Engineer: A tryptophan on a strand of the target, nuclear transport factor 2, stands out in a site otherwise made mostly of helices and loops.

The target sequence is: MSLDFTAIATQFVAHYYSTFDSDRKNLAGLYRDNSMLTFEGAQSLGAQGITEKLTSLPFQKVKHEYGPPDAQPTATGGIIILVTGQLIVDDEQRPLGYSQAFQLSQDASGQWFVFNDIFKLVLL

The starting minibinder, 85 residues long, is: MTPREVAARVTRRLQERGLEVAVFQSSNNEGHPVFTFIINGRIPFNVLFLSPRNPEVLPSELAEDLEAAERMMELARELLREILR

Modelled complex:
């Protein structure tokens, strides 16, 4: 019996963006000391550094609108996820296209956390 | 025991019953840990820890089968009572 990595990814992405859009400081528990975020080329390391980066982003309101995630198992037992979509920040009329890749891993307790996180705006 | 260790024990107990369990952590607006359980890839519920020995099992907004979610939540409550006895 194997884990349904597609189902896990779908539920994770829904949870992640719901939490991000509501209050992104609440994402801290999804990261660990060895997690890394690259946001538009800027790297942050660890749950505290990543949370500080996310809460420092220059907007107050945000809404992610995304298509179905794609997911694959990794060789180390994790899940790699690709999400594409758009985000709407504050009162801006024009959405910003984006792509975000997550790699989920399990910690010693068997809980899933974000090991790698790469976010990039998609420019035409 | 920490909330993370309690959540791990609940996970093990659910797995012993033949369920597939995925868990990830976040928090609520007051900073309390929230653990999202996903049973068999499709039945979500949350466990909020007001303190390490005071968990609350709460419905997930993502639940589609509310009766299955309620049955899983009641099982989780039973397991939490046994683990924290």
């Amino acid at each position: 019996m194997s884990l349904d990595f597609t189902a896990i990814a779908t539920q994770f992405v829904a949870h992640y963006y719901s939490t991000f859009d509501s209050d992104r400081k609440n994402l801290a528990g999804l990261y660990r000391d060895n997690s890394m975020l690259t946001f538009e080329g800027a790297q942050s390391l660890g749950a505290q550094g990543i949370t500080e980066k996310l809460t420092s982003l220059p907007f107050q309101k945000v809404k992610h609108e995304y298509g179905p995630p794609d997911a694959q198992p990794t060789a180390t037992g994790g899940i790699i996820i690709l999400v594409t979509g758009q985000l709407i920040v504050d009162d801006e009329q024009r959405p910003l296209g984006y792509s975000q890749a997550f790699q989920l891993s399990q910690d010693a307790s068997g809980q899933w956390f974000v090991f790698n996180d790469i976010f990039k705006l998609v420019l035409l | 025991m920490t909330p993370r260790e309690v959540a791990a024990r609940v996970t093990r107990r659910l797995q012993e019953r033949g369920l597939e369990v995925a868990v990830f952590q976040s928090s609520n607006n007051e900073g309390h840990p929230v653990f999202t359980f996903i049973i068999n890839g499709r039945i979500p519920f949350n466990v909020l820890f007001l303190s390490p020995r005071n968990p609350e099992v709460l419905p997930s907004e993502l639940a589609e089968d509310l009766e299955a979610a309620e049955r899983m939540m009641e099982l989780a409550r039973e397991l939490l009572r046994e683990i924290l006895r």

Analyst: Every structure and binding outcome here comes from a prediction model, and none is measured.

Engineer: The first trial makes R12E in the binder's first helix and H32N in its second strand. Neither original residue keeps contact with the target. Does this improve or worsen binding?

Analyst: Neither; it looks neutral in the prediction, so the starting sequence remains the working design. The new residues also stay clear of the target. Binder Glu61 gains a hydrogen bond to target Ser18, without evident benefit.

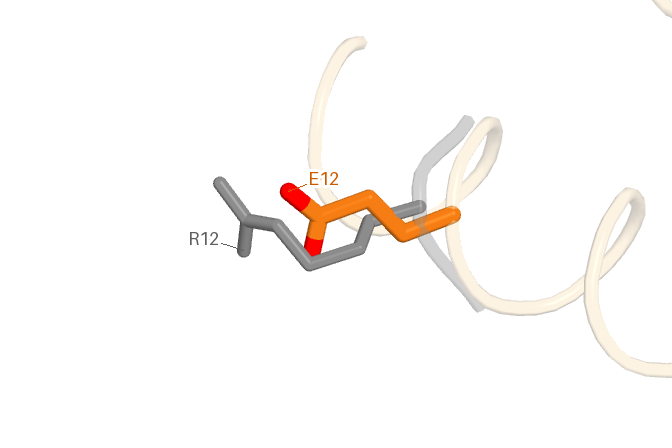
R12E, with the old side chain gray and the new one orange; target residues, blue in close-ups, are too distant to appear. These views use one predicted model apiece and draw its polar contacts as dashes; the text goes by what most predictions agree on, which may be fewer bonds.

Engineer: Binder Arg4 lies near the like charge of target Arg32 and has a backbone hydrogen bond to Gln111. Binder Val23 rests on target Gln111 and pairs backbones with Trp112. Evaluate the effect of R4Q with V23L.

Analyst: Predicted affinity decreases, and both changes are dropped. The binder cannot be placed reliably. Leucine favors strands less than valine does and might loosen the pairing, but either change could be responsible.

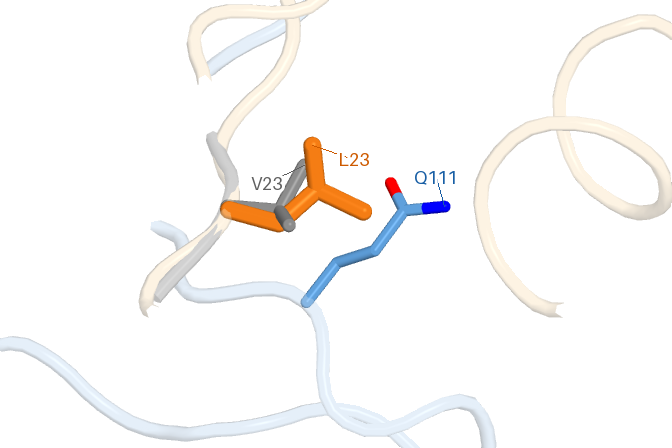
V23L beside target Gln111.

Engineer: Binder Ala8 grazes target Ser109 and Gln111, while binder Phe24, in the first strand, sits against target Phe12, Leu30 and Trp112. Is A8Y with F24V bad news?

Analyst: Yes, very bad news for predicted binding, so the working design stands. No dependable arrangement emerges. Valine is probably too small to cover that hydrophobic patch, and tyrosine may crowd the space alanine occupied.

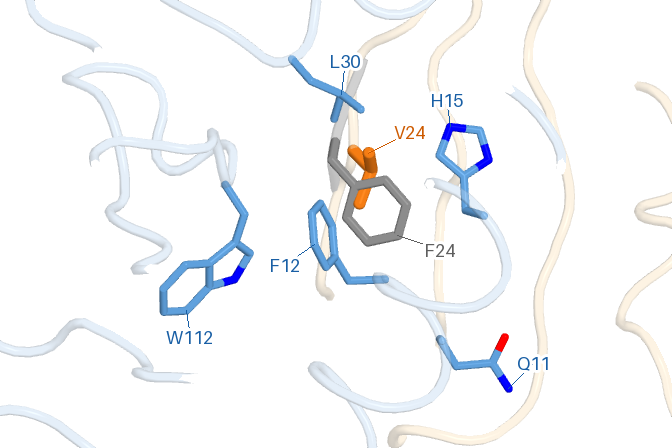
F24V laid onto the earlier pose, with target Gln11, Phe12, His15, Leu30 and Trp112.

Engineer: Next to Phe24 and its patch, binder Gln25 touches target Gly29 and pairs backbones with Leu30. Rate F24W with Q25E as positive, negative or null.

Analyst: Strongly positive, the prediction says, and this becomes the working design. Trp24 keeps the phenylalanine's partners and adds target Gln11 and His15. Glu25 preserves the glutamine's contacts, and binder Glu61 gains a hydrogen bond to target Ser18. The larger ring plausibly fills the site more completely, although this trial cannot separate the changes.

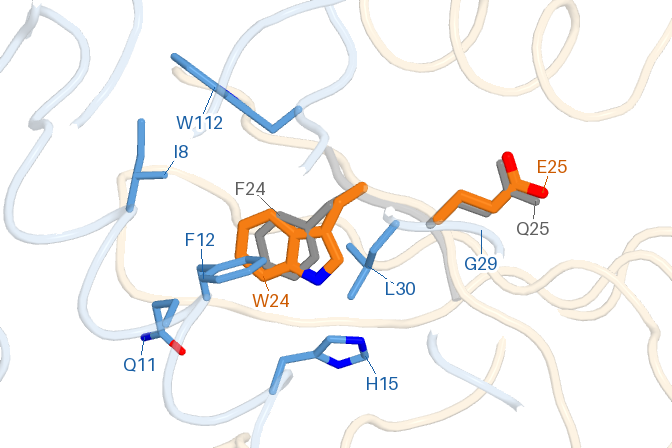
F24W and Q25E among target Ile8, Gln11, Phe12, His15, Gly29, Leu30 and Trp112.

Engineer: Binder Thr11, in the first helix, and Ser60, in a loop, have no lasting target contacts. Do T11S and S60D improve or worsen binding?

Analyst: They improve it in the model, and both are carried forward. Ser11 still has no partner, but Asp60 lies against target His15 and hydrogen-bonds to it. A carboxylate is a good acceptor for a histidine ring's NH, making Asp60 the likelier contributor.

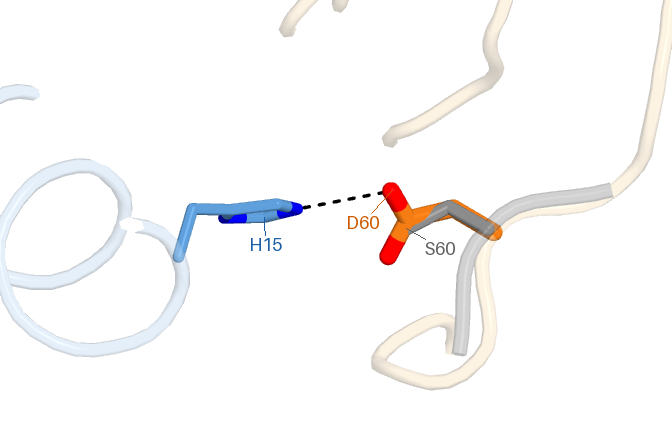
S60D beside target His15.

Engineer: Binder Arg42, in the third strand, just brushes target Gln11, and the binder's loop residue Glu64 has no regular target partner. How do R42E and E64K affect affinity?

Analyst: Computed affinity decreases sharply, and neither is kept. The binder has no reliable placement, and the sparse original contacts don't explain why. Reversing both charges might disturb the binder's own fold.

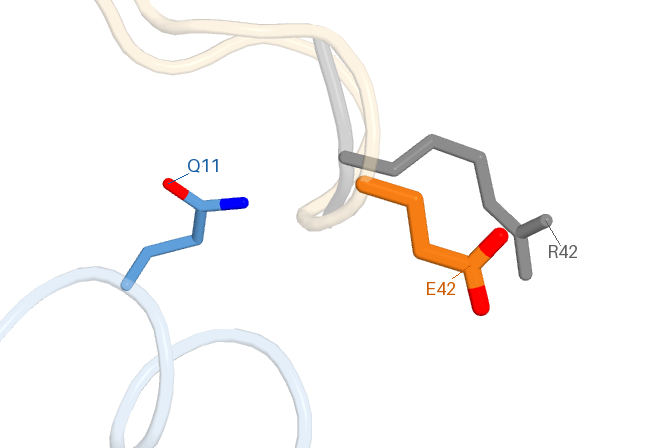
R42E laid onto the earlier pose, with target Gln11.

Engineer: In the binder's loops, Gly18 skims target Met1 and Glu61 hydrogen-bonds to target Ser18. Would G18V with E61L be bad news?

Analyst: Yes, predicted binding is far worse, so the pair is discarded. The model settles on no clear complex. Leucine cannot make the glutamate's hydrogen bond, and valine may resist a turn that glycine allows; either could matter.

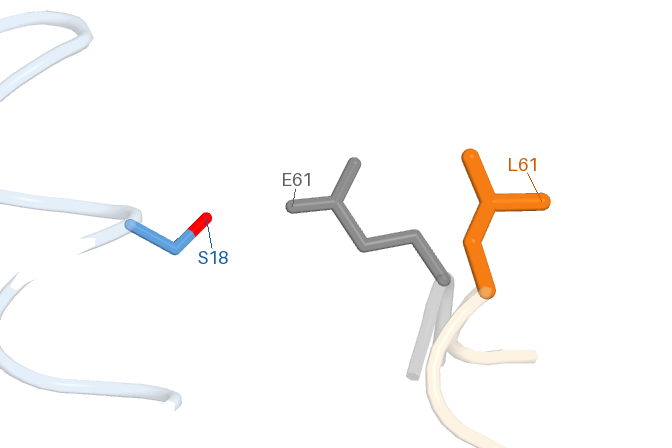
E61L laid onto the earlier pose, with target Ser18.

Engineer: Binder Arg4 still sits near target Arg32, with its backbone bond to Gln111. Binder Ser26, in the first strand, only grazes target Asn26. How would you rate R4E with S26V?

Analyst: Positive for predicted affinity, and both join the working design. Glu4 retains the backbone bond without the like-charge pairing, while Val26 settles against target Leu30. Relief of repulsion and added hydrophobic contact from a strand-friendly residue are both plausible reasons, with their shares unknown.

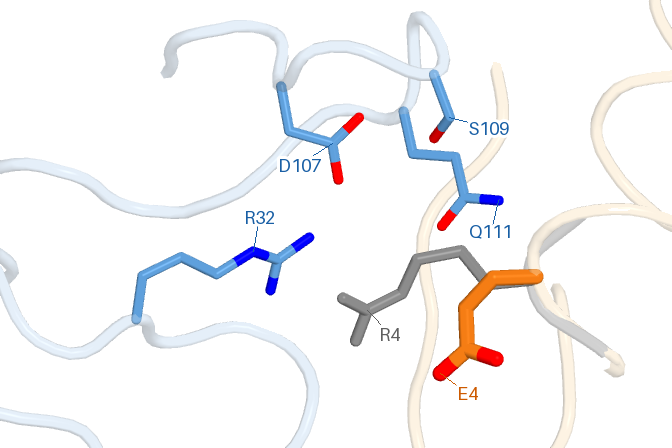
R4E with target Arg32, Asp107, Ser109 and Gln111.

Engineer: Binder Ser27 pairs backbones with target Asn26 and makes a further hydrogen bond to it. Binder Gly41, in a loop, lightly meets target Ala7 and Gln11. Do S27T and G41L improve or worsen binding?

Analyst: They worsen it greatly in the prediction and are left behind. There is no trustworthy structure to inspect. Threonine retains a hydroxyl, but its methyl could crowd the pairing, and a bulky replacement for glycine could strain the loop.

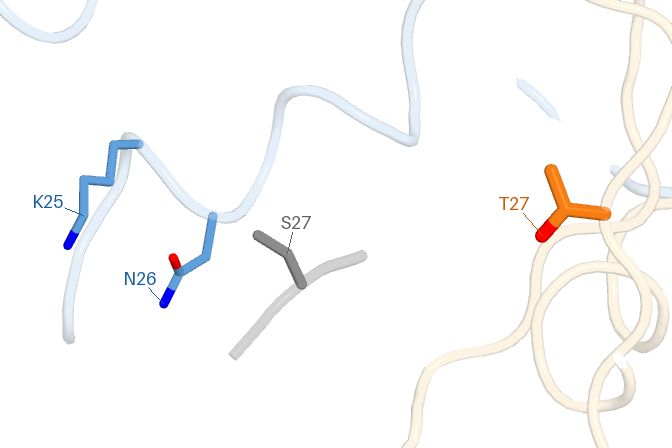
S27T laid onto the earlier pose, with target Lys25 and Asn26.

Engineer: Binder Glu20 brushes the target's Met1 through Asp4, and binder Phe35 leans on target Gln111. Evaluate E20R with F35L.

Analyst: There is no discernible effect on predicted affinity, so the working design is unchanged. Arg20 has no stable partner, and Leu35 hardly reaches Gln111. Binder Glu4 loses its backbone bond, but it and Ala8 now touch target Ser109, while binder Ala7 meets target Gln111. The gains and losses may cancel.

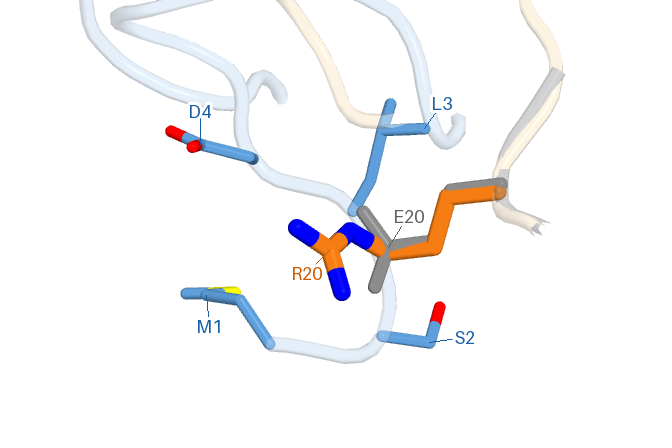
E20R near target Met1, Ser2, Leu3 and Asp4.

Engineer: The binder's loop residue Asn29 hydrogen-bonds to target Asn26, while Leu79, in its second helix, is off the interface. Are N29D and L79M bad news?

Analyst: No, neither good nor bad as modelled, and they are not adopted. Met79 makes no lasting contact. Asp29 keeps the hydrogen bond but lies near the negative charge of target Asp23, apparently at little cost.

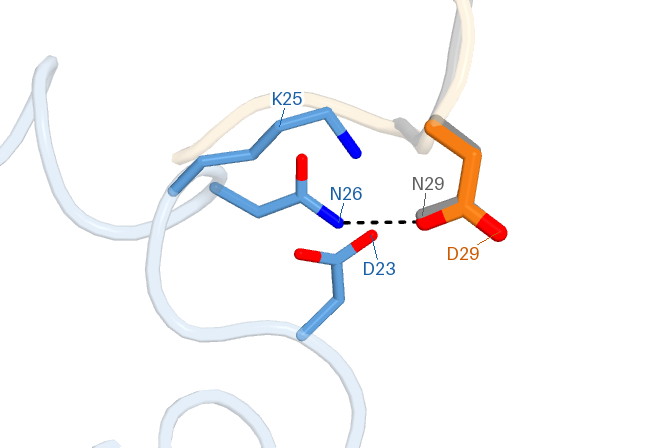
N29D with target Asp23, Lys25 and Asn26.

Engineer: Binder Gly41 skims target Ala7 and Gln11, and binder Leu62, in another loop, covers target Ala14 and His15. Rate G41Y with L62A.

Analyst: Strongly negative, by the prediction, so the working design stays. Neither new residue holds a target contact, and the binder shifts. Its Ala22 comes off target Ile8, and its Asp60 stops resting against target His15. Shortening the leucine may remove a hydrophobic support, or tyrosine may distort the glycine's loop.

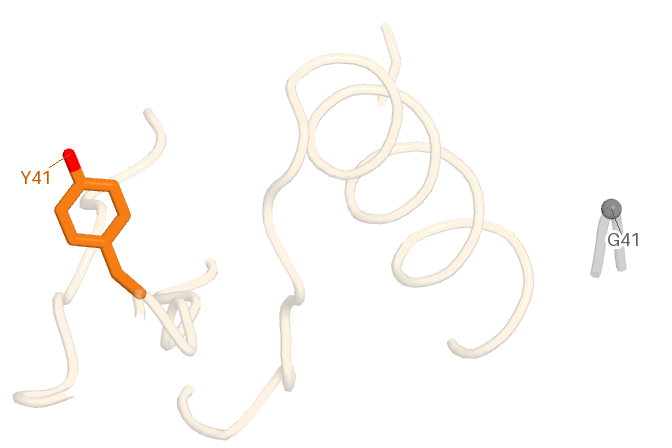
G41Y, with the old binder laid onto the new pose and no target residue near enough to draw.

Engineer: Binder Glu20 only grazes the start of the target chain, as binder Arg42 does target Gln11. Do E20M and R42K improve or worsen binding?

Analyst: Neither; the computed result looks neutral, and they are not retained. Met20 rests on target Asp4, while Lys42 keeps the positive charge and the faint Gln11 contact. Extra contact at this rim seems to be worth little.

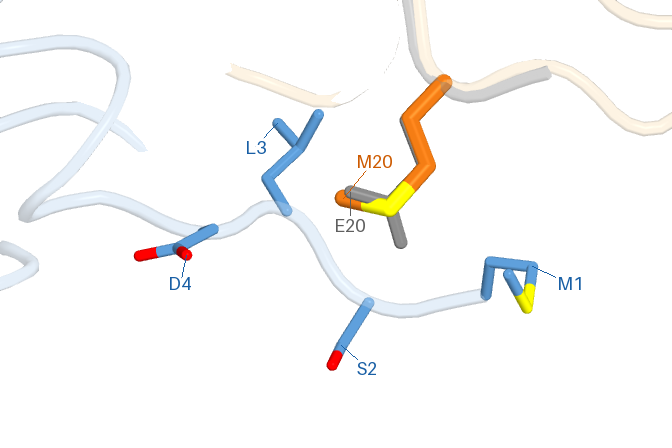
E20M near target Met1, Ser2, Leu3 and Asp4.

Engineer: Binder Trp24 contacts target Gln11, Phe12, His15, Leu30 and Trp112, and binder Asn29 bonds to target Asn26. What is the effect of W24F with N29D?

Analyst: Modelled affinity decreases, and both are rejected. Phe24 loses Gln11, while Asp29 keeps its bond, again near target Asp23. New contacts from binder Glu4 to target Ser109 and binder Thr36 to target His15 don't compensate. Since N29D looked neutral alongside L79M, the smaller ring is the likely cause.

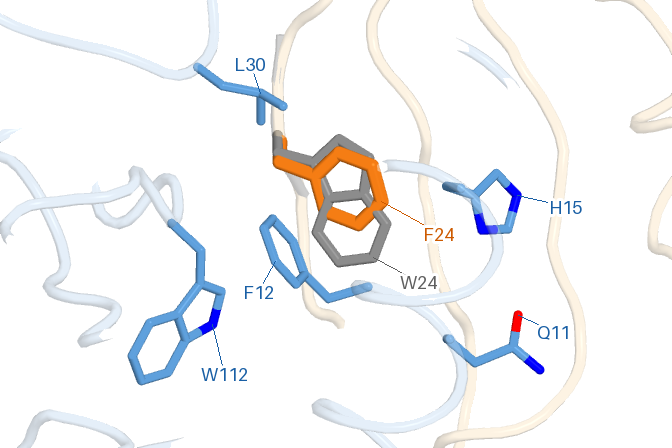
W24F among target Gln11, Phe12, His15, Leu30 and Trp112.

Engineer: Binder Phe35 lies on target Gln111, and binder Asp60 both touches and hydrogen-bonds to target His15. Is F35Y with D60E bad news?

Analyst: Yes, very bad news in the prediction, and neither goes forward. Tyr35 still meets Gln111, and Glu60 keeps the hydrogen bond but no longer nestles against His15. The longer acid may fit poorly, or the tyrosine hydroxyl may be awkward to accommodate. The contacts hardly explain so large a drop.

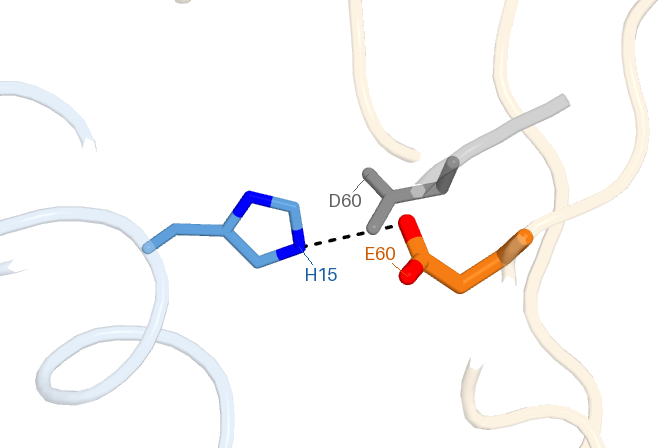
D60E beside target His15.

Engineer: Binder Glu20 brushes target Met1 through Asp4, and binder Glu25 pairs backbones with target Leu30. Are E20Y and E25W positive, negative or null?

Analyst: Heavily negative for expected affinity, so both glutamates stay. The binder's position becomes uncertain. Tryptophan might obstruct the close approach that backbone pairing needs, though a cost from the tyrosine cannot be excluded.

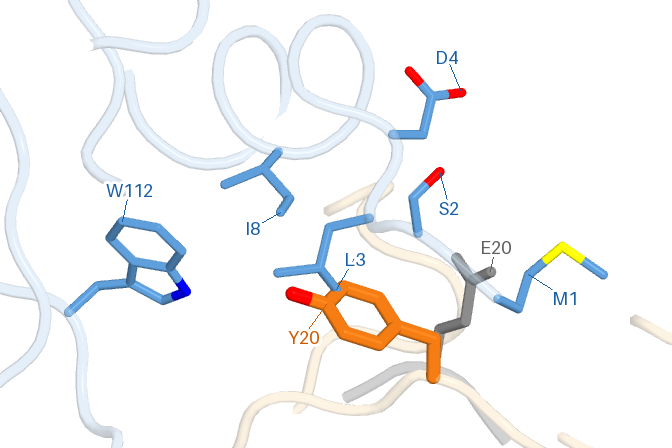
E20Y laid onto the earlier pose, with target Met1, Ser2, Leu3, Asp4, Ile8 and Trp112.

Engineer: In the binder's first strand, Val21 has no regular target contact, while Val23 touches target Gln111 and pairs with Trp112. Do V21T and V23I improve or worsen binding?

Analyst: Neither, according to the model, and the working design holds. Ile23 reproduces the valine's contacts, although binder Glu4 loses its backbone bond to target Gln111. Like valine, both replacements branch at the beta carbon, which probably preserves the strand.

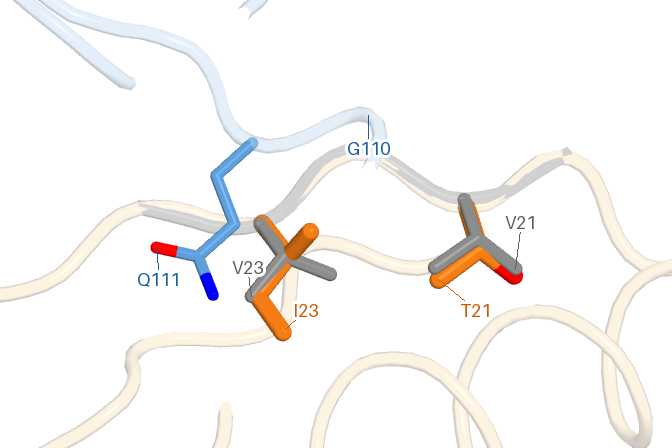
V23I and V21T with target Gly110 and Gln111.

Engineer: Binder Ala8 just reaches target Ser109 and Gln111, and binder Ile38, in the second strand, sits on target Gln11. Evaluate A8I with I38F.

Analyst: Predicted affinity decreases steeply, and the pair is set aside. Binder Ile8 meets target Ser109, and Phe38 spreads over target Ala7, Ile8 and Gln11. Binder Thr36 and Pro44 gain contacts too. However, binder Glu4 loses its bond to target Gln111, Val23 leaves that same residue, and Leu62 leaves target His15. The added bulk may pry apart better-fitting contacts.

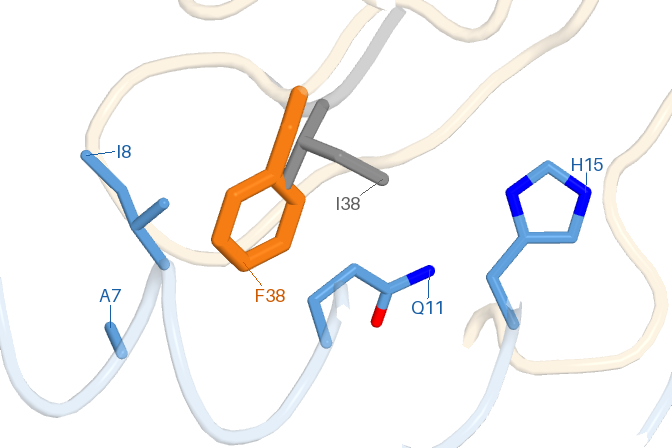
I38F with target Ala7, Ile8, Gln11 and His15.

Engineer: Binder Trp24 spans the hydrophobic patch plus target Gln11 and His15, and binder Asp60 lies hydrogen-bonded against that histidine. Rate W24F with D60S.

Analyst: Strongly negative in the prediction, so neither is kept. Phe24 again loses Gln11, and Ser60 has no lasting partner. The fall is larger than for W24F with N29D, suggesting that Asp60 contributes in its own right.

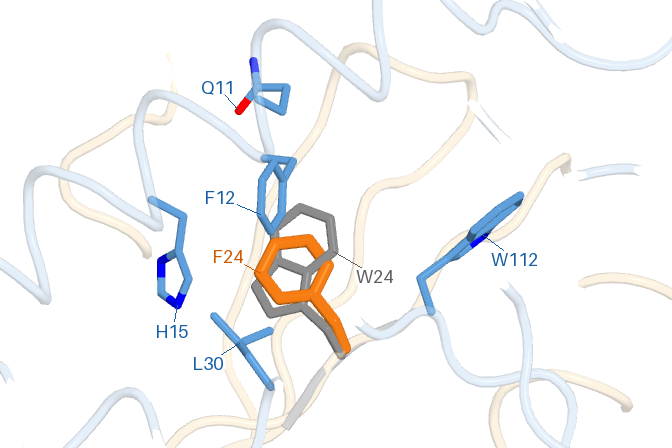
W24F with target Gln11, Phe12, His15, Leu30 and Trp112.

Engineer: Which design comes out best overall?

Analyst: It is the working design carrying R4E, T11S, F24W, Q25E, S26V and S60D. It is predicted to bind far better than the start, with a confidently modelled interface.

Its sequence is: MTPEEVAARVSRRLQERGLEVAVWEVSNNEGHPVFTFIINGRIPFNVLFLSPRNPEVLPDELAEDLEAAERMMELARELLREILR

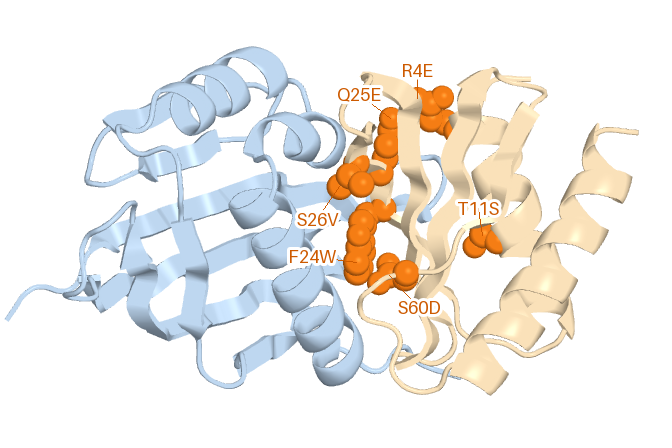
The final complex, with the target pale blue, the binder pale orange and side chains that differ from the start as orange spheres.

Engineer: What does this target want from a binder?

Analyst: The predictions favor a binder strand whose backbone at positions 23, 25 and 27 bonds to target Trp112, Leu30 and Asn26. Along it, they favor valine or isoleucine at 23 and tryptophan at 24, covering target Phe12, Leu30 and Trp112 while reaching Gln11 and His15. Around target His15, they favor a short acid at binder position 60 and leucine at 62. Glutamate at binder position 4, near target Arg32, and valine at 26, against target Leu30, help as a pair. Binder Ala22, Phe35 and Ile38 supply the surrounding hydrophobic contact, while Ser27 and Asn29 offer polar groups to target Asn26.

The cautions are inferences from paired changes. On the binder, the predictions disfavor shrinking positions 24 or 62, adding bulk at 8, 25 or 38, replacing the loop glycines with larger residues, and reversing the charges at 42 and 64 together. They favor new contacts that leave the strand pairing and the fit around target His15 intact.